Fitting a nanobody to a dihydrodipicolinate synthase family protein

This site mixes greasy side chains with charged and hydroxyl groups, so a binder must cover nonpolar surface without leaving polar atoms unpartnered. The target is a bacterial dihydrodipicolinate synthase family protein, and the binder is a nanobody, numbered sequentially along its chain. All structures and outcomes here come from computation, not experiment.

Target: MSEANQRRAGGRDPLFRGVGVALLTLFGSQGQVDAAATAEHAERLLAEGVRAILGVGTTGEAITLSEQERVDVLTALRNVVPAEVPLIAGTGAASAYQAERLTAAARDAGADAVLALSPPRSMDLQGYYERVAKAADGIPVLAYHFPAASSPGIDVDTLVGLPVHGVKDSSGEPARLLAILPRFDGDVFVGSAALLSYAGPLGCDGALLALANLEPRTCAAAFTGDAGAQLALADSHFAATRDFPRTLKRLLADRHGTSPASRL

Starting nanobody: QVQLVESGGGLVQPGGSLRLSCAASGFTFSDYYMSWVRQAPGEGFEWVSSISIDGDAGDGDSAKGRFTTSRDDAKNTLYLQMSNLQPEDTGVYYCATIVIHDLEVGLSSWGQGTQVTVSS

A model of the two together, with the target as the first chain:
């Protein structure tokens, strides 16, 4: 058994284990944030066993939210998310200045951790994450690698040296997980629902998934390595990608009567 | 190579109007949701609007009722018609593609921006 396998297999205490949700933000019919409906949706998912709530992330349409609207959503979520489940706030921005402000506001609203998307084409990711970590003032910071939206993201050599508690990897690249796990001592969360049955057995600590808004139990089963559960997600996954997040919200509305409104 | 080039900014008096354009090339424009964002001096980015591939637009609170976002897929051009401009609307206006990848969404390609200045 390799030394890398032994390090990943024992003694670690990650922020959470298993499947967390990248939570949708629900809006009223006039396009206004509906923080209460968003919190009710989170409560439903908690009852279905999600292990973490990521609020006001990219799936939460964070690019459309004002700083006050983000605080309003996080405050409502804090009231329903129990202490044993981490409330994670999305706080990344194109500048360290804005990411610091968002991070401090999320901490003050009661977030247990923050997820900070790397800025596009940054020449100083170390400096960016140092400033976010200072603003986080003791709560964990997760780096967020999403190169499709914020190119080029975080190469593995850089990631290993960042002052972060973990990483959310939304590259969709299975070989990148192979590169990260032997070298990175922090938490590793996958953002791709298509990689669950690979990533879980490989040793990723968990997942933070948009698809968990609709299929939390099937996502959790797939993360254990259940290929049947992974295949069962296919129809929902590909339906949702065509018009994201609108289709996901319509599917949720059909099931639970929630608002299908989106700002994107 | 995705390219977005904004134009139509300038100096305008309060109450005035401007039409911003964003010329797109290097991708299939009609397949992409698009967004306008702005940045006032010393501030972060503020979402102005987004528009779907079907032409359905969503606006931020500050833009509601004064700005109209449209697209012309035949010309690969995104538009922002601004009316009743106020000094608070001063800033650099950017267009961006909205990317959807693996059930995640974000602003991917950005233009260089065009300056809008509202002052008497």
């Amino acid at each position: 058994m390799s030394e890398a396998n032994q390090r990943r297999a024992g003694g670690r205490d990650p922020l959470f284990r298993g499947v967390g949700v990248a939570l949708l933000t629900l809006f009223g019919s006039q396009g206004q944030v509906d923080a209460a409906a968003t919190a009710e949706h989170a409560e439903r998912l908690l009852a279905e066993g999600v292990r973490a709530i990521l609020g006001v992330g990219t799936t939460g349409e964070a690019i459309t939210l004002s700083e006050q609207e983000r605080v309003d959503v996080l405050t409502a979520l804090r009231n329903v998310v129990p202490a044993e489940v981490p409330l994670i706030a999305g706080t990344g921005a194109a500048s360290a200045y804005q990411a610091e402000r968002l991070t401090a506001a999320a901490r003050d609203a009661g977030a247990d951790a923050v997820l900070a998307l790397s800025p596009p084409r940054s020449m100083d990711l170390q400096g960016y994450y140092e400033r976010v970590a200072k603003a986080a003032d003791g709560i964990p910071v997760l780096a967020y690698h999403f190169p499709a939206a914020s190119s080029p993201g975080i190469d593995v050599d850089t990631l290993v040296g960042l002052p972060v508690h973990g990483v959310k990897d939304s590259s969709g690249e299975p070989a990148r997980l192979l590169a990260i796990l032997p070298r990175f001592d922090g938490d590793v969360f996958v953002g791709s629902a298509a990689l669950l049955s690979y990533a879980g057995p490989l040793g990723c600590d968990g997942a933070l998934l948009a698809l968990a808004n609709l299929e939390p139990r099937t996502c959790a089963a797939a993360f254990t390595g259940d290929a049947g559960a992974q295949l069962a997600l296919a129809d929902s996954h590909f339906a949702a990608t065509r018009d994201f997040p609108r289709t996901l919200k319509r599917l949720l509305a059909d099931r639970h009567g929630t608002s299908p409104a989106s700002r994107l | 190579q995705v390219q977005l080039v904004e134009s139509g900014g300038g100096l305008v008096q309060p109450g005035g109007s401007l039409r911003l354009s964003c010329a797109a090339s290097g991708f299939t424009f009609s397949d992409y949701y698009m967004s306008w964002v702005r940045q006032a001096p010393g501030e972060g980015f503020e979402w102005v609007s987004s528009i779907s591939i079907d032409g359905d637009a969503g606006d931020g609170d500050s833009a509601k009722g004064r700005f109209t976002t449209s697209r012309d897929d035949a010309k690969n051009t995104l538009y922002l018609q601004m009316s009743n401009l106020q000094p608070e609307d001063t800033g650099v206006y950017y267009c961006a593609t909205i990317v959807i990848h693996d059930l995640e969404v974000g602003l991917s390609s950005w233009g260089q921006g065009t300056q809008v200045t509202v002052s008497s």

The starting design is our first lead, and each variant is built on the current lead and compared with it.

Taken alone, Leu107→Phe in CDR3 is predicted to bind less tightly than the current lead. The leucine rests against the target's helical Ile63. A rigid ring may fit poorly in these surroundings, but no reliable pose emerges to show how.

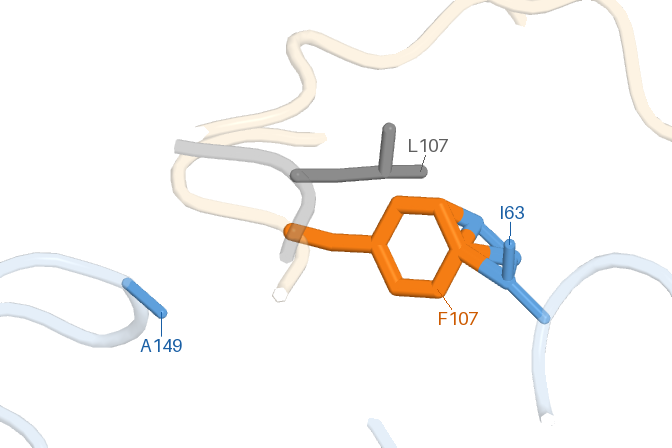
Leu107→Phe near target Ile63 and Ala149, with the old side chain gray, the new one orange and target residues blue. Dashes in these pictures mark polar contacts in a single prediction; the text follows the consensus of the predictions, so the two can differ.

If you make Asp56→Gln in CDR2 with His101→Trp, Val105→Trp and Leu107→Trp in CDR3, predicted binding drops sharply. Asp56 only grazes target Arg246, but His101 lies against target Phe146 and Ala148, and Val105 against target Thr58, Phe244 and Leu264. The pose becomes uncertain; crowding by the indoles is plausible, though no mutation can be singled out.

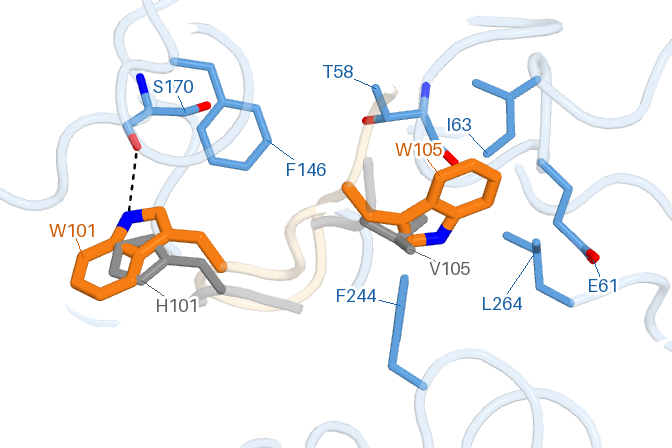
Val105→Trp and His101→Trp among target Thr58, Ile63, Phe146, Phe244 and Leu264.

Leu103→Ile in CDR3 greatly weakens modelled binding. The leucine sits in a largely helical pocket formed by target Leu211, His237, Ala240, Thr241 and Phe244. The isomer cannot be placed with confidence, which suggests that shape matters here beyond greasiness.

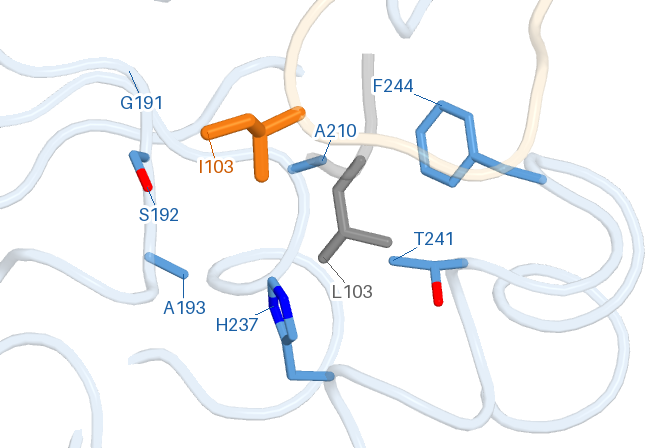
Leu103→Ile, laid onto the earlier pose, near target His237, Thr241 and Phe244.

With Tyr33→Phe in CDR1 and Leu103→Ser, predicted affinity falls far below the current lead's, and the docking is unresolved. Tyr33 hydrogen-bonds to target Asp243 and touches target Leu264. Phenylalanine lacks the hydroxyl, while serine would leave the pocket underfilled, so either could contribute.

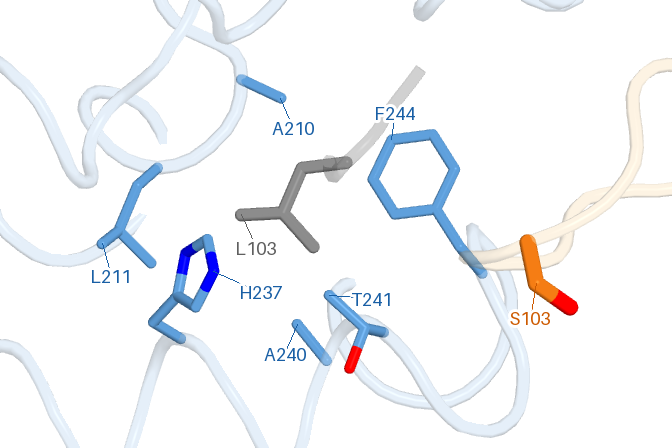
Leu103→Ser, laid onto the earlier pose, near target Leu211, Ala240, Thr241 and Phe244.

For Tyr33→Glu with Ile100→Leu, Asp102→Phe and Leu103→Val in CDR3, computed binding worsens greatly. In the lead, Ile100 meets target Phe244 and Asp102 hydrogen-bonds to target Ser192. Phenylalanine cannot keep that bond, valine shortens the pocket residue, and glutamate could repel target Asp243. Without a dependable pose, these remain inferences.

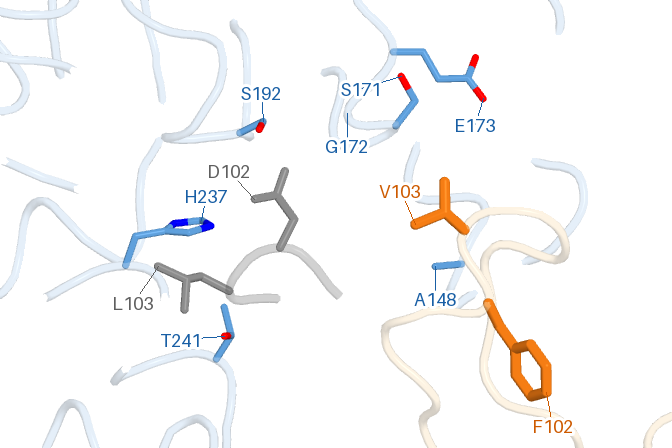
Leu103→Val and Asp102→Phe, laid onto the earlier pose, near target Ser192, His237 and Thr241.

The Ser52→Asn form, altered in CDR2, is predicted to grip the target more tightly and becomes the current lead. Both side chains only brush target Arg246. Elsewhere, the binder's Glu104 gains packing against target Tyr144 and loses its hydrogen bond to target Thr58. These contacts do not readily explain the gain.

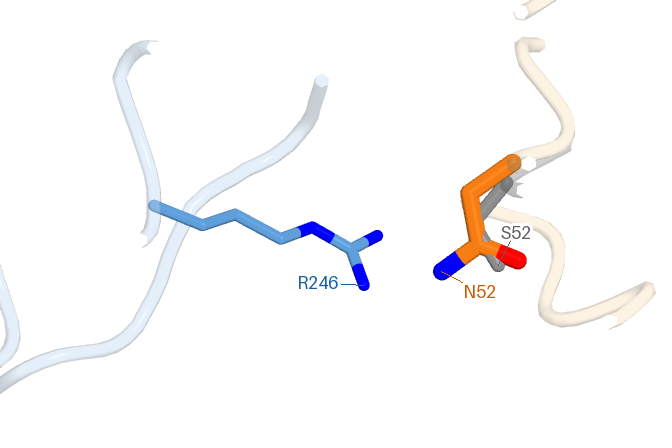
Ser52→Asn beside target Arg246.

On its own, Val105→Thr is expected to bind far less tightly than the current lead. The valine now lies against target Phe244 and Leu264. Threonine is nearly the same shape, so the likely cost is a hydroxyl in nonpolar company, although the variant yields no trustworthy pose.

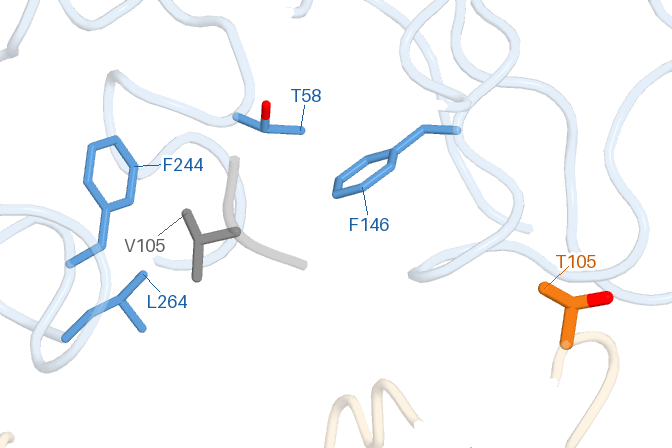
Val105→Thr, laid onto the earlier pose, near target Thr58, Phe146, Phe244 and Leu264.

Make Gly106→Ala in CDR3, and predicted binding stays about level. Glycine skims target Phe146 and Ala149, whereas the new methyl settles against Phe146. The binder's Ser108 shifts its hydrogen bond from the backbone of target Ala148 to that of Ala149. There seems to be room for a methyl but little reward, and the lead stands.

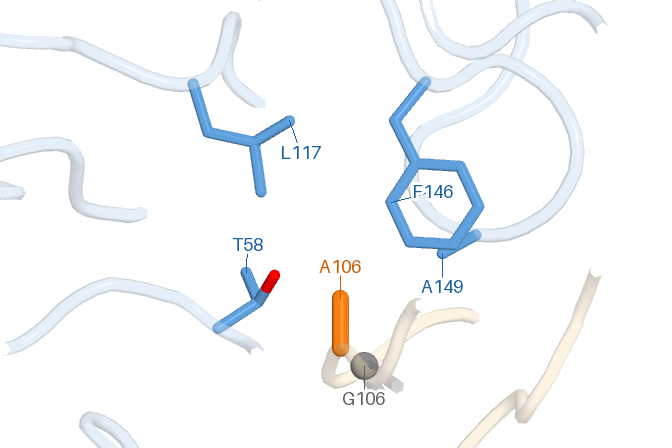
Gly106→Ala near target Leu117, Phe146 and Ala149.

Ser50→Tyr in CDR2, together with Ile100→Leu, Asp102→Tyr and Leu107→Ile, severely weakens computed binding. Ser50 sits at the edge of target Arg263 and Leu264, where a ring may not fit, and the Asp102 bond to target Ser192 is again at risk. The complex is too uncertain to apportion blame.

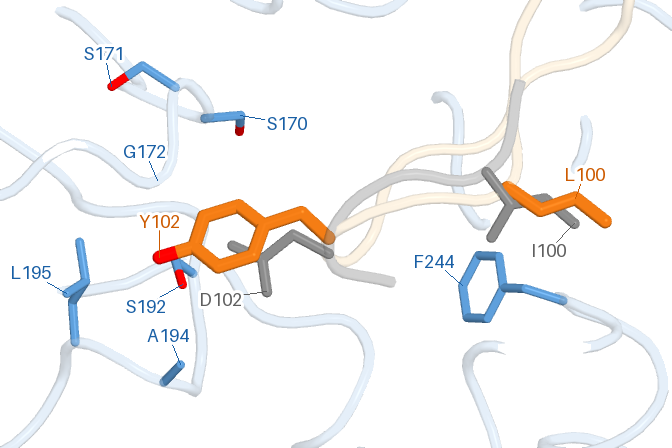
Asp102→Tyr and Ile100→Leu, laid onto the earlier pose, near target Ser170, Ser192 and Phe244.

With Asn52→Leu and Gly58→Pro in CDR2, plus Ile100→Gly and Ser108→Met in CDR3, predicted affinity is much reduced. Glycine removes the side chain that meets target Phe244, methionine removes the hydroxyl bonded to target Ala148, and proline constrains a backbone that passes target Arg263. No convincing pose separates these effects.

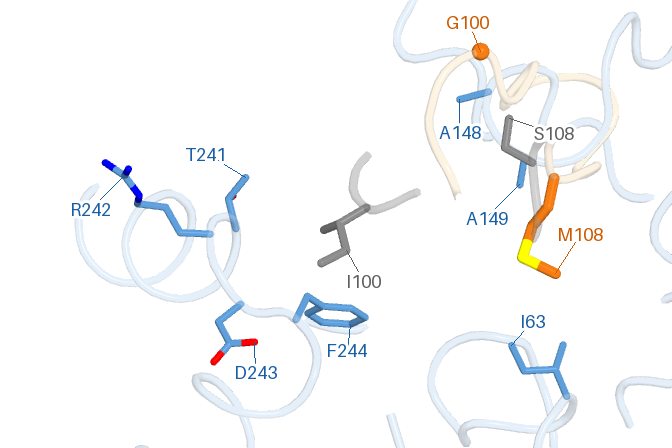
Ser108→Met and Ile100→Gly, laid onto the earlier pose, near target Ala148, Ala149 and Phe244.

For Ser108→Met by itself, modelled binding worsens. Serine bonds to the backbone of target Ala148 and nestles against Ala149; methionine makes only glancing contact with these and target Pro120. The binder's Ser50 gains contact with target Leu264, but the longer side chain apparently finds nothing to fill.

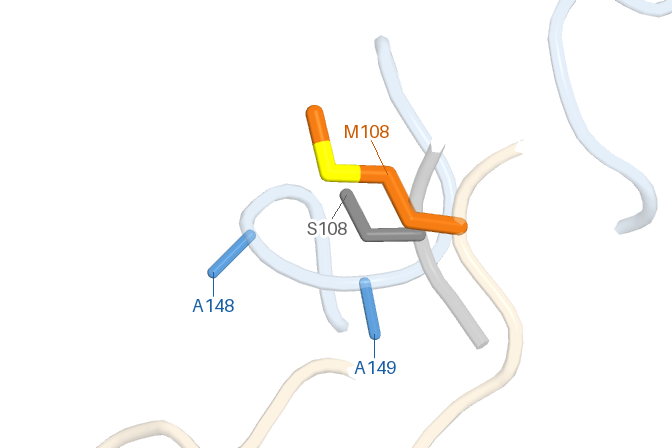
Ser108→Met beside target Ala148 and Ala149.

The form carrying Val105→Ala and Gly106→Ala is predicted to hold the target more tightly, and both mutations pass into the new lead. Ala105 keeps target Phe244 but gives up Leu264, and Ala106 meets target Phe146. The binder's Tyr33 and Ser50 gain hydrogen bonds to the backbones of target Phe244 and Arg263, respectively. Against that, its Ser108 loses the bond to target Ala148, and its Asp54 approaches the like-charged target Asp243. Since Gly106→Ala alone was roughly neutral, the smaller residue at 105, alone or with its neighbor, probably lets the binder seat better.

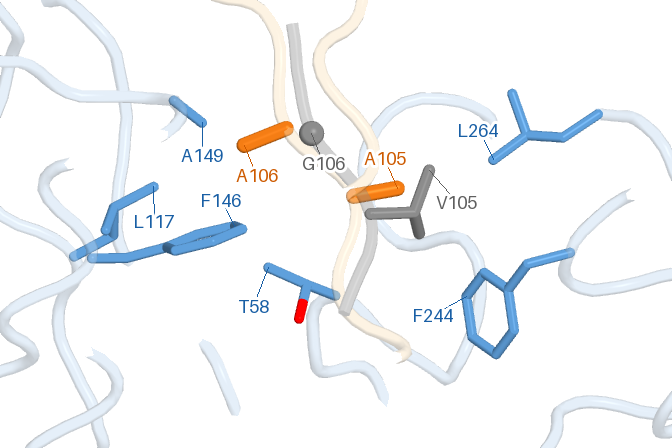
Val105→Ala and Gly106→Ala among target Thr58, Phe146, Phe244 and Leu264.

Together, Ile98→Leu and Ser108→Arg in CDR3 are expected to bind much less tightly than the current lead. Position 98 trades target Ile63 for Leu264, and arginine bonds to the backbone of target Ala148 where serine had been using Ala149. The binder also loses the Ser50 bond to target Arg263 and the Val99 contact with target Ala148, hinting at a wider shift that either mutation could cause.

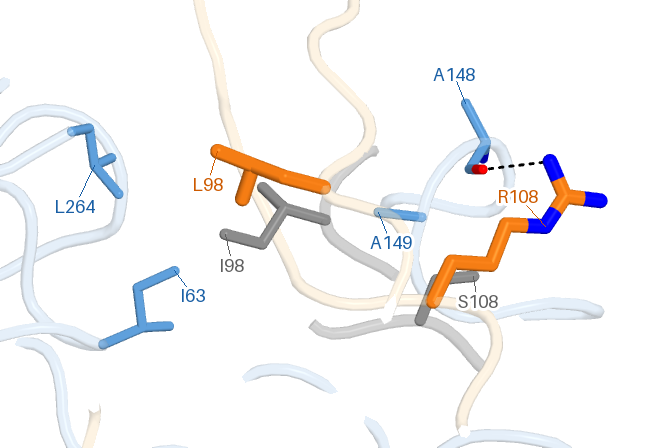
Ser108→Arg and Ile98→Leu near target Ile63, Ala148, Ala149 and Leu264.

If you combine Ile53→Thr and Ala57→Val in CDR2 with Leu107→Phe and Ser108→Gly, predicted binding goes up, and all are carried forward. Neither CDR2 position makes steady target contact, before or after. Phe107 keeps target Ile63, while Gly108 gives up the bond to target Ala149. The binder's Tyr33 regains target Leu264, though its Val99 and Glu104 lose packing against target Ala148 and Tyr144, respectively. Phe107 was unfavorable in the starting design, so smaller neighbors may now accommodate it, but no mutation here is isolated.

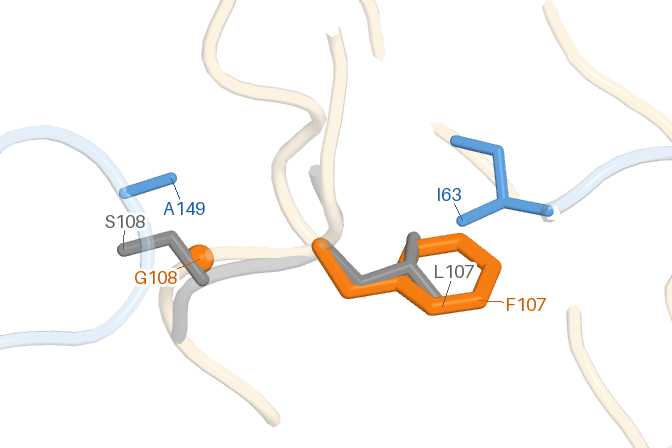
Ser108→Gly and Leu107→Phe near target Ile63 and Ala149.

This lead is the best design overall, with a confidently modelled interface and predicted binding far better than at the start.

Final nanobody: QVQLVESGGGLVQPGGSLRLSCAASGFTFSDYYMSWVRQAPGEGFEWVSSINTDGDVGDGDSAKGRFTTSRDDAKNTLYLQMSNLQPEDTGVYYCATIVIHDLEAAFGSWGQGTQVTVSS

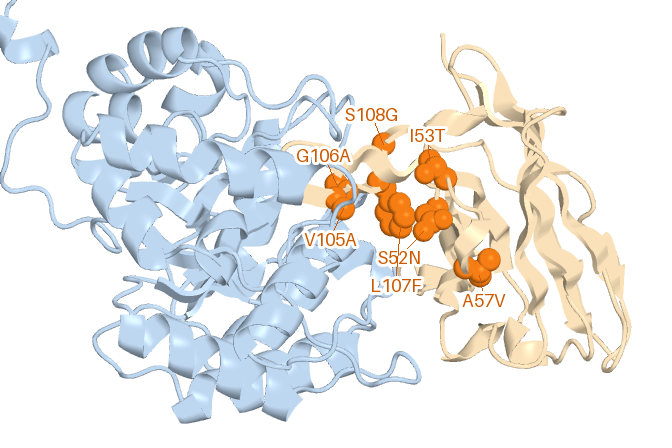
The final complex, target pale blue and binder pale orange, with side chains that differ from the start as orange spheres.

The predictions favor a CDR3 that keeps Leu103 in the pocket around target Leu211, Thr241 and Phe244, with Ile100 also against Phe244. Its polar anchors are Asp102, bonded to target Ser192, and Glu104, never mutated, which pairs with target Lys168 and bonds to Tyr144 and Ser170. Position 105 does best small and nonpolar, and alanine suits 106. Target Ile63 takes hydrophobic contact from the binder's Ile98, Phe107 and framework Trp47. Outside CDR3, the model has hydroxyls at Tyr33 and Ser50 bonding to target Asp243 and the Arg263 backbone, and carboxylates at Asp54 and Asp56 pairing with target Arg246.

The predictions argue against beta-branching at 103, a hydroxyl at 105, long side chains at 108 and several new aromatic rings at once. Phenylalanine at 107 is favored only alongside the other changes.